Reading a nanobody interface through its side chains

The starting design is a 115-residue nanobody that rests against a mostly helical surface of an RNA-binding protein from Bacteroidota. The target sequence may represent just one domain of that protein. All structures and binding effects described here are computed, and none has been measured.

Target sequence: MSEFSMGDAMKNFLQKSRLKNGLKTAQLEDVWREIVGEVIAKYTDKIQIINQKLFIRTSNGPLKNELLYQRSQIIERINEKMGRDTITEVVIN

Starting nanobody: QLQLVESGGGLVQAGGSMRLSCAASRNISSYIVGWHRQAPGKQRELVAKIFSDMDWYADSVKGRFTISRDNTKNTVYLQMNSLKVEDTAVYYCAAERIMSSEDYWGQGTQVTVSS

This is the structural model for those sequences.
């Protein structure tokens, strides 16, 4: 077995891991924009999923209030687009 | 029901300015309000949106158009500067809630930019 073949396998594994994580992050941002539209997406400071919790950060008070009102619909829409049980809770900072 | 009435359209020379108004029949603070336009033979396109003090613009109008609101008058404005012939269209005001499939539309106002 050549050392080149083993080195290539390790490189491919690391590349796929980074690509997969980047795709998940991009997928969430695209799904969010689809769900809330361009203006809300532009003013969402941060969005991420950690341990089935969706964290949304915005400094706009009226937007926080509207998103809090819509939490159950956010869970439904995210899980519809990204898969059942992707999130179970929404936290708005 | 929410009613929207556009005004301020008309004929303007290229390079000129025009302000459109969208008057709402009641408070719209919980709504995303936007301007759309449809030129002859083309699909309707989104131009700008506003929610609270947050705005968004299509690339074709960024830097030339400004969307704003006056909460005391339940009115949203579109200030259009440096107008081009290709800005000629019927402009529609639309309002919707976040996560809602229900939206409301005005009847439109014609903007004609002559060279």
């Amino acid at each position: 077995m050549s050392e080149f073949s083993m080195g290539d396998a390790m490189k491919n594994f690391l590349q796929k891991s980074r690509l997969k994580n980047g795709l998940k992050t991009a997928q969430l941002e695209d799904v969010w924009r689809e769900i809330v539209g361009e203006v809300i997406a532009k003013y969402t400071d941060k969005i991420q999923i950690i341990n089935q919790k969706l964290f949304i950060r915005t400094s706009n008070g009226p937007l926080k209030n509207e998103l809090l009102y819509q939490r159950s619909q956010i869970i439904e829409r995210i899980n519809e687009k990204m898969g059942r049980d992707t999130i179970t809770e929404v936290v708005i900072n | 029901q929410l009613q929207l009435v556009e005004s301020g359209g008309g004929l303007v020379q290229a390079g000129g300015s025009m302000r459109l108004s969208c008057a709402a029949s009641r408070n719209i603070s919980s709504y995303i309000v936007g301007w759309h336009r449809q030129a002859p033979g083309k699909q309707r396109e989104l131009v700008a949106k506003i929610f609270s003090d947050m705005d968004w613009y299509a690339d074709s109008v960024k830097g030339r158009f400004t969307i704003s609101r006056d909460n005391t008058k339940n009115t949203v404005y579109l200030q259009m500067n440096s107008l081009k012939v290709e800005d000629t269209a019927v402009y529609y005001c639309a309002a919707e809630r976040i996560m809602s499939s229900e939206d409301y539309w005005g009847q439109g106002t014609q903007v004609t930019v002559s060279s």

Residues are numbered sequentially along each chain, without an antibody numbering scheme. The binder's CDR2 loop supplies much of the interface: Lys49, Phe51, Met54 and Trp56 cover a patch that includes target Val39, Ile40 and Leu63. Binder Ser52 and Asp53 hydrogen bond to target Asn60, and binder Asp55 forms a salt bridge with target Lys42. Ile32 of CDR1 touches target Ile40. In CDR3, Arg97 pairs with target Glu66, while Ile98 and Met99 lie near target Gln70. This design is the first reference, and any mutant that improves on the reference replaces it.

The first mutant is Met99Phe. The methionine lies against target Ile35, Gln70, Gln73, Ile74 and Arg77. Computed binding stays about level, so the reference stands. The ring adds contact with target Val36, and a backbone hydrogen bond forms with Arg77. CDR2 meanwhile gains contact with target Glu66 but loses others, including the bond from Ser52 to target Asn60, which may offset the gains.

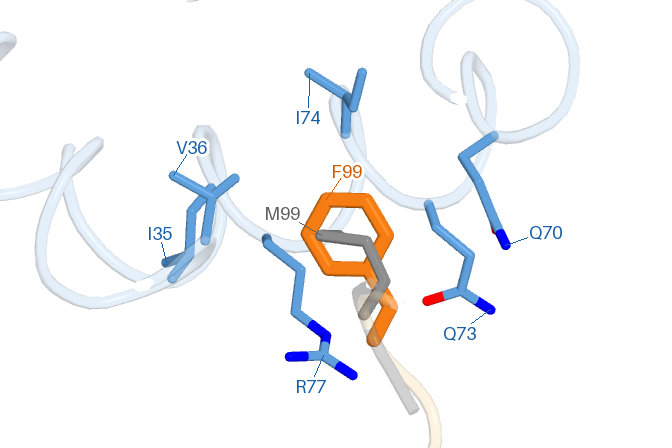
Met99Phe, with the old side chain in gray, the new one in orange, and target residues including Ile35, Val36 and Arg77 in blue. Each close-up shows one of several predicted models, with close polar atoms joined by dashes; the text follows the consensus of the predictions, so the two can differ.

Lys49Phe replaces a CDR2 lysine that leans on target Val39. Computed binding goes down sharply, and the lysine stays. The mutant cannot be placed reliably on the target, so there are no new contacts to interpret. Possibly a rigid ring does not fit where a flexible chain does.

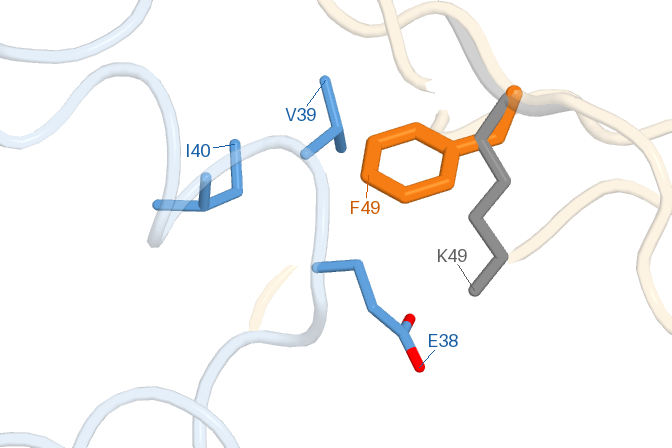
Lys49Phe laid onto the reference pose, beside target Glu38, Val39 and Ile40.

Phe51Tyr adds a hydroxyl to a CDR2 ring that touches target Ile40, Pro62 and Leu63. Computed binding goes up, and this mutant becomes the reference. The tyrosine keeps only Ile40, binder Ser52 loosens from target Asn60 and Pro62, and binder Arg97 loses its salt bridge. These losses do not explain the improvement.

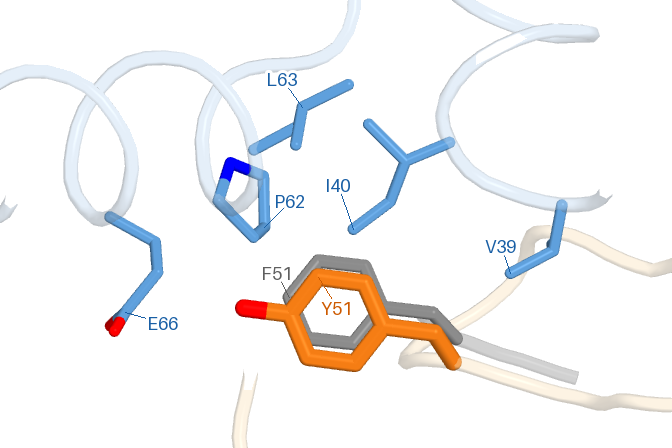
Phe51Tyr among target Ile40, Pro62, Leu63 and Glu66.

Met99Phe returns, now alongside Tyr51. Here the methionine touches target Ile35, Gln70, Gln73 and Ile74. This time computed binding goes up, and Phe99 is carried forward. The ring keeps those partners and adds Val36 and Arg77, with a backbone hydrogen bond to the latter. It probably fills this site more fully, although its two outcomes suggest that the benefit depends on the rest of the binder.

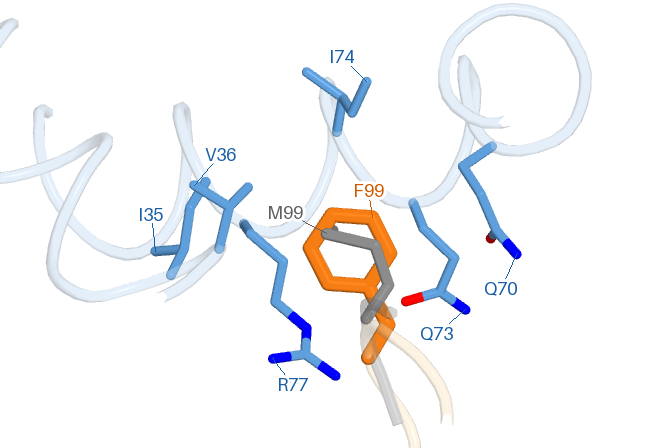
Met99Phe with target Ile35, Val36, Gln70, Gln73, Ile74 and Arg77.

Next door in CDR3, Ile98Leu moves the branch point of a side chain that contacts target Ile40, Glu66 and Gln70. The substitution sends computed binding up and joins the reference. Leucine settles against target Val36 and Ile40, and binder Lys49 regains a contact with target Val39 that lapsed in the previous step. Trading polar neighbors for nonpolar ones plausibly suits a hydrocarbon side chain.

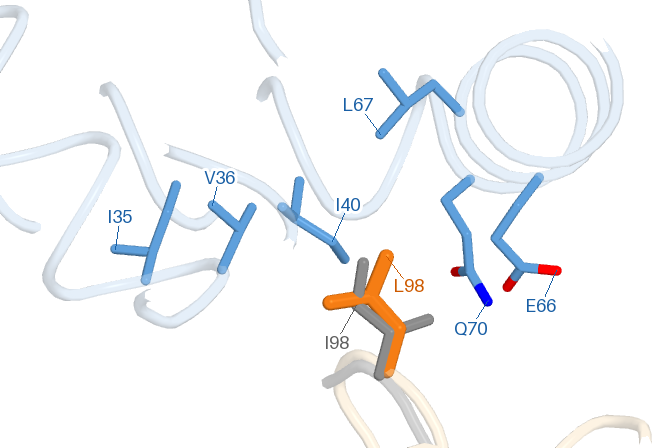
Ile98Leu near target Val36, Ile40, Glu66 and Gln70.

Tyr51Ile puts a branched aliphatic residue in place of the CDR2 ring, which now rests on target Val39 and Ile40. Computed binding goes far down, so tyrosine is retained. No dependable bound arrangement emerges. Isoleucine is hydrophobic too, which suggests that this position needs the ring's shape or reach.

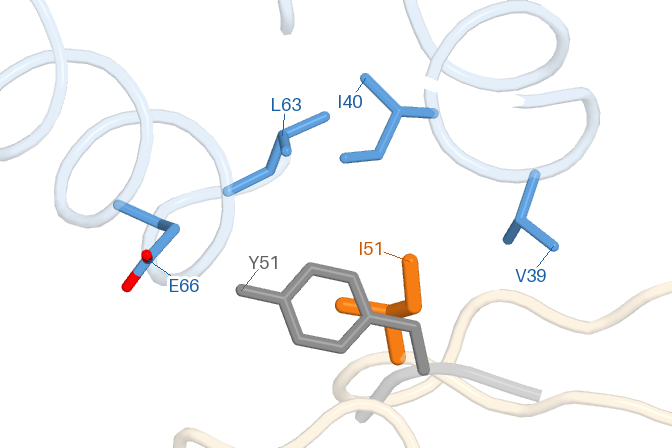
Tyr51Ile beside target Val39, Ile40, Leu63 and Glu66.

Leu98Gln brings a polar amide to the spot where leucine meets target Val36 and Ile40. Computed binding goes down by a wide margin, and Leu98 stays. Glutamine hydrogen bonds to the backbone of target Ile35 and Val36 and touches Val36 and Gln70. However, binder Phe99 loses target Val36, and binder Tyr51 loses target Val39. The new bonds probably fail to repay the cost of taking an amide out of water.

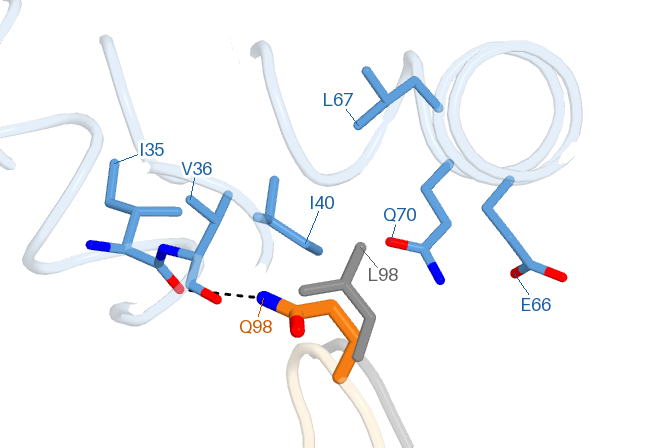
Leu98Gln with target Ile35, Val36, Ile40 and Gln70.

Trp56Leu shrinks a CDR2 side chain that spans target Glu38, Val39 and Lys42. With leucine, computed binding goes down, leaving the reference as it is. The smaller residue no longer reaches Lys42, and binder Asp55 loses a hydrogen bond to target Tyr43. The broad indole may both cover the helix and steady its neighbor.

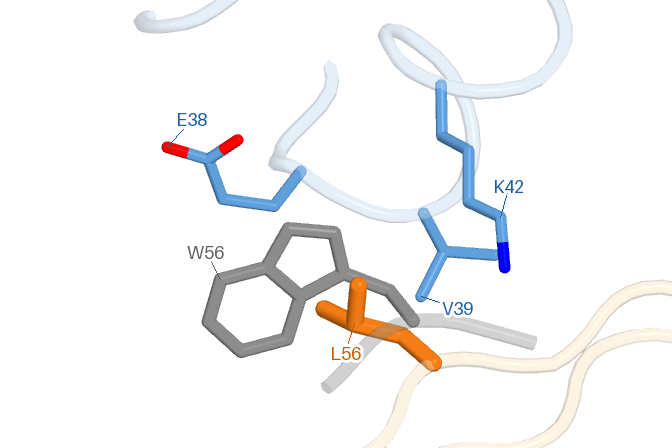
Trp56Leu against target Glu38, Val39 and Lys42.

Tyr51Leu exchanges the ring on target Val39 and Ile40 for a chain that branches farther out than isoleucine. Computed binding goes down steeply, and the mutant is set aside. Leucine touches both of the same residues, though binder Lys49 loses target Val39. That small change hardly accounts for the drop, but both aliphatic replacements point to a preference for an aromatic ring.

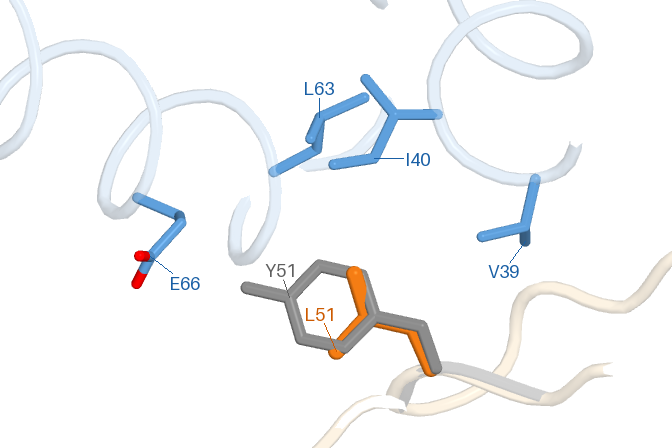
Tyr51Leu near target Val39, Ile40, Leu63 and Glu66.

Met54Leu alters the CDR2 residue nestled among target Tyr43, Asn60 and Leu63. Computed binding goes down, so methionine remains. Leucine keeps the same partners, while binder Tyr51 slips off target Ile40. An unbranched, flexible chain may fit here with less disturbance to the loop.

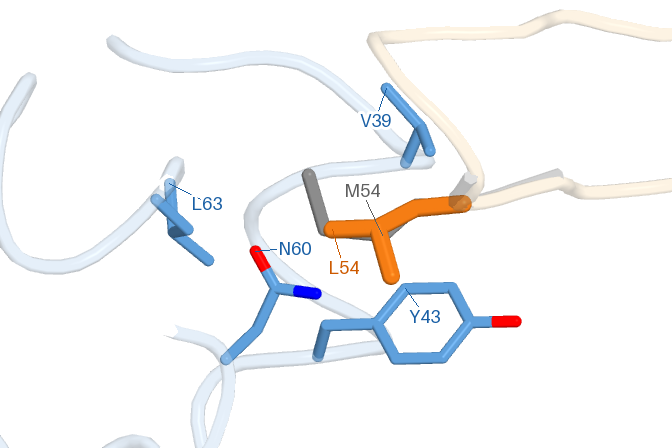
Met54Leu among target Tyr43, Asn60 and Leu63.

The next mutant combines Lys49Leu and Ser52Tyr in CDR2. The lysine contacts target Val39, and the serine only grazes target Pro62. Together they take computed binding up, and both enter the reference. Leu49 touches target Glu38 as well as Val39, and Tyr52 lies against Pro62. Aromatic rings often pack well on proline, and leucine may offer nonpolar surface without the bulk of the earlier Phe49. Neither substitution is tested alone, so the credit cannot be divided.

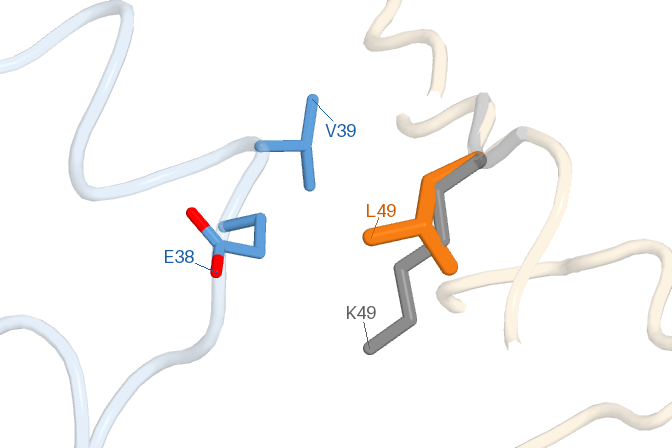
Lys49Leu beside target Glu38 and Val39.

Tyr51Phe removes the hydroxyl from the ring on target Val39 and Ile40, restoring the starting residue. Computed binding is essentially unchanged, and the reference keeps tyrosine. Phenylalanine holds both contacts and adds target Glu66. In this setting, the ring appears to matter more than its hydroxyl.

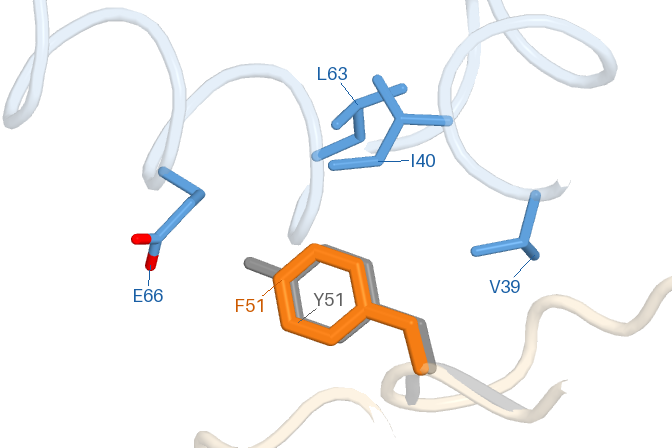
Tyr51Phe with target Val39, Ile40 and Glu66.

Leu98Gln is tried in the updated reference, where leucine still sits on target Val36 and Ile40. Computed binding goes down, and leucine is kept. Glutamine preserves both contacts and hydrogen bonds to the backbone of target Ile35. Binder Tyr52 gains a hydrogen bond to target Glu66, but binder Phe99 loses its backbone bond to target Arg77. Again, a polar group seems poorly matched to this nonpolar patch.

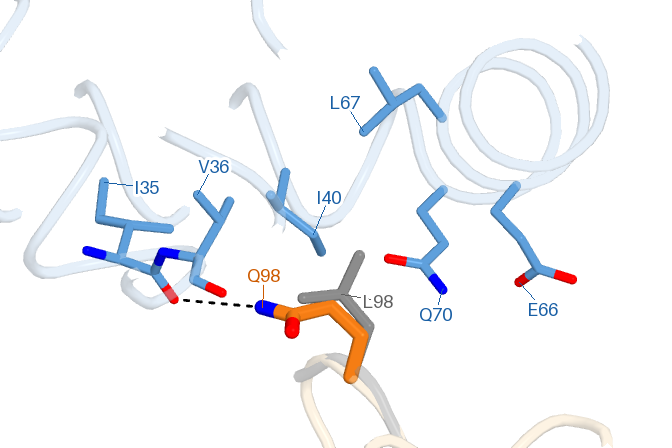
Leu98Gln near target Ile35, Val36 and Ile40.

Trp56Ile swaps the indole lying across target Glu38, Val39 and Lys42 for a compact, branched chain. Computed binding goes down a long way, so tryptophan stays. Isoleucine touches the same residues, yet binder Asp55 loses its salt bridge to Lys42 and its hydrogen bond to target Tyr43, and binder Leu49 parts from Glu38. As with Trp56Leu, the likely cost is weaker support for neighboring residues.

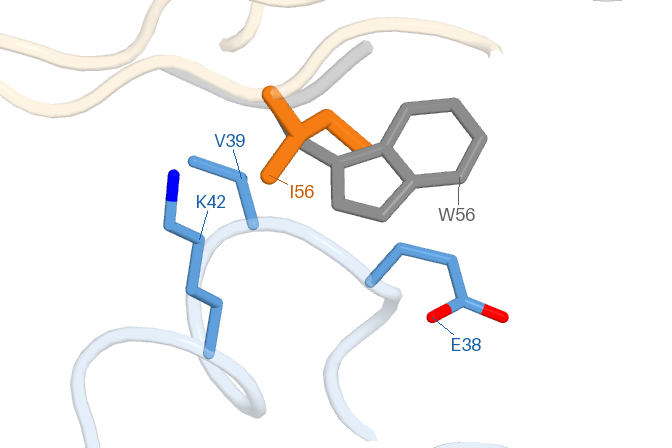
Trp56Ile against target Glu38, Val39 and Lys42.

Met54Leu is repeated with Leu49 and Tyr52 present, the methionine still touching target Tyr43, Asn60 and Leu63. Here computed binding goes down heavily, and the reference holds. The mutant's placement is too uncertain to yield contacts, but the result agrees with a preference for methionine's slender shape.

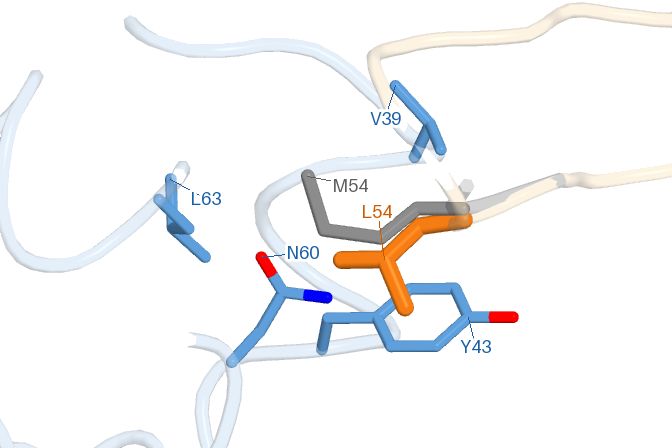
Met54Leu laid onto the reference pose, near target Tyr43, Asn60 and Leu63.

Tyr52Phe and Phe99Tyr together remove a hydroxyl from CDR2 and add one to CDR3. Binder Tyr52 rests on target Pro62, while Phe99 contacts target Ile35, Val36, Gln70, Gln73, Ile74 and Arg77. Computed binding goes down sharply for the pair, and neither is kept. The nanobody shifts: Phe52 stays on Pro62, but Tyr99 loses Val36, Ile74 and Arg77, and binder Leu49 loses target Glu38. A hydroxyl may be hard to accommodate at position 99, though the paired change leaves the cause open.

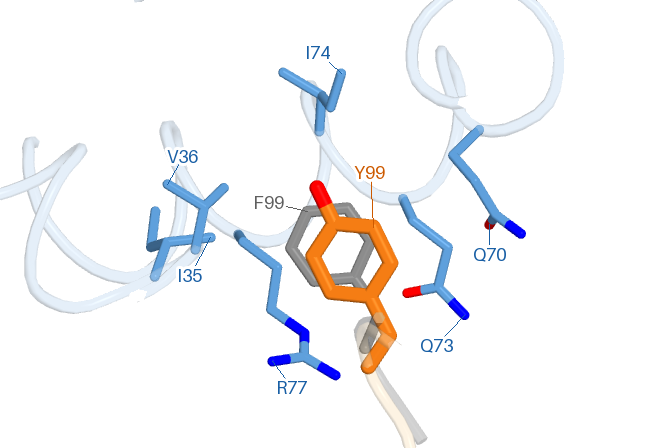
Phe99Tyr with target Ile35, Val36, Gln70, Gln73, Ile74 and Arg77.

The best design overall carries Lys49Leu, Phe51Tyr, Ser52Tyr, Ile98Leu and Met99Phe. Its computed binding is far above that of the start, and its interface is predicted with confidence.

Final nanobody: QLQLVESGGGLVQAGGSMRLSCAASRNISSYIVGWHRQAPGKQRELVALIYYDMDWYADSVKGRFTISRDNTKNTVYLQMNSLKVEDTAVYYCAAERLFSSEDYWGQGTQVTVSS

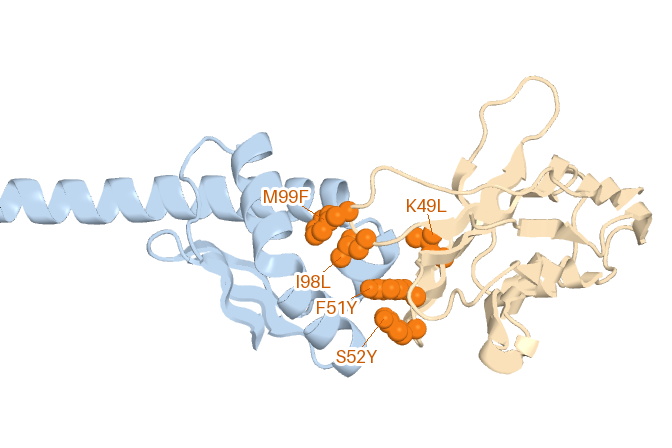
The final complex, with the target in pale blue, the binder in pale orange, and side chains that differ from the start as orange spheres.

For this target, the predictions favor a binder that covers the nonpolar helical surface with closely fitting side chains. In CDR3, that means Leu98 on target Val36 and Ile40, and Phe99 reaching from target Ile35 to Ile74 and Arg77. In CDR2, it means tyrosine or phenylalanine at 51, flexible methionine at 54 and broad tryptophan at 56, with Leu49 and Tyr52 favored as a pair. Binder Asp53 and Asp55 provide polar links to target Asn60, Lys42 and Tyr43, although neither is varied here.

The predictions disfavor phenylalanine at binder position 49, leucine or isoleucine at 51 and 56, leucine at 54, and Phe52 combined with Tyr99. They also disfavor glutamine at 98, even when it makes new hydrogen bonds. Hydrophobic character alone appears insufficient on this surface, where each side chain also needs a shape that suits its site and its neighbors.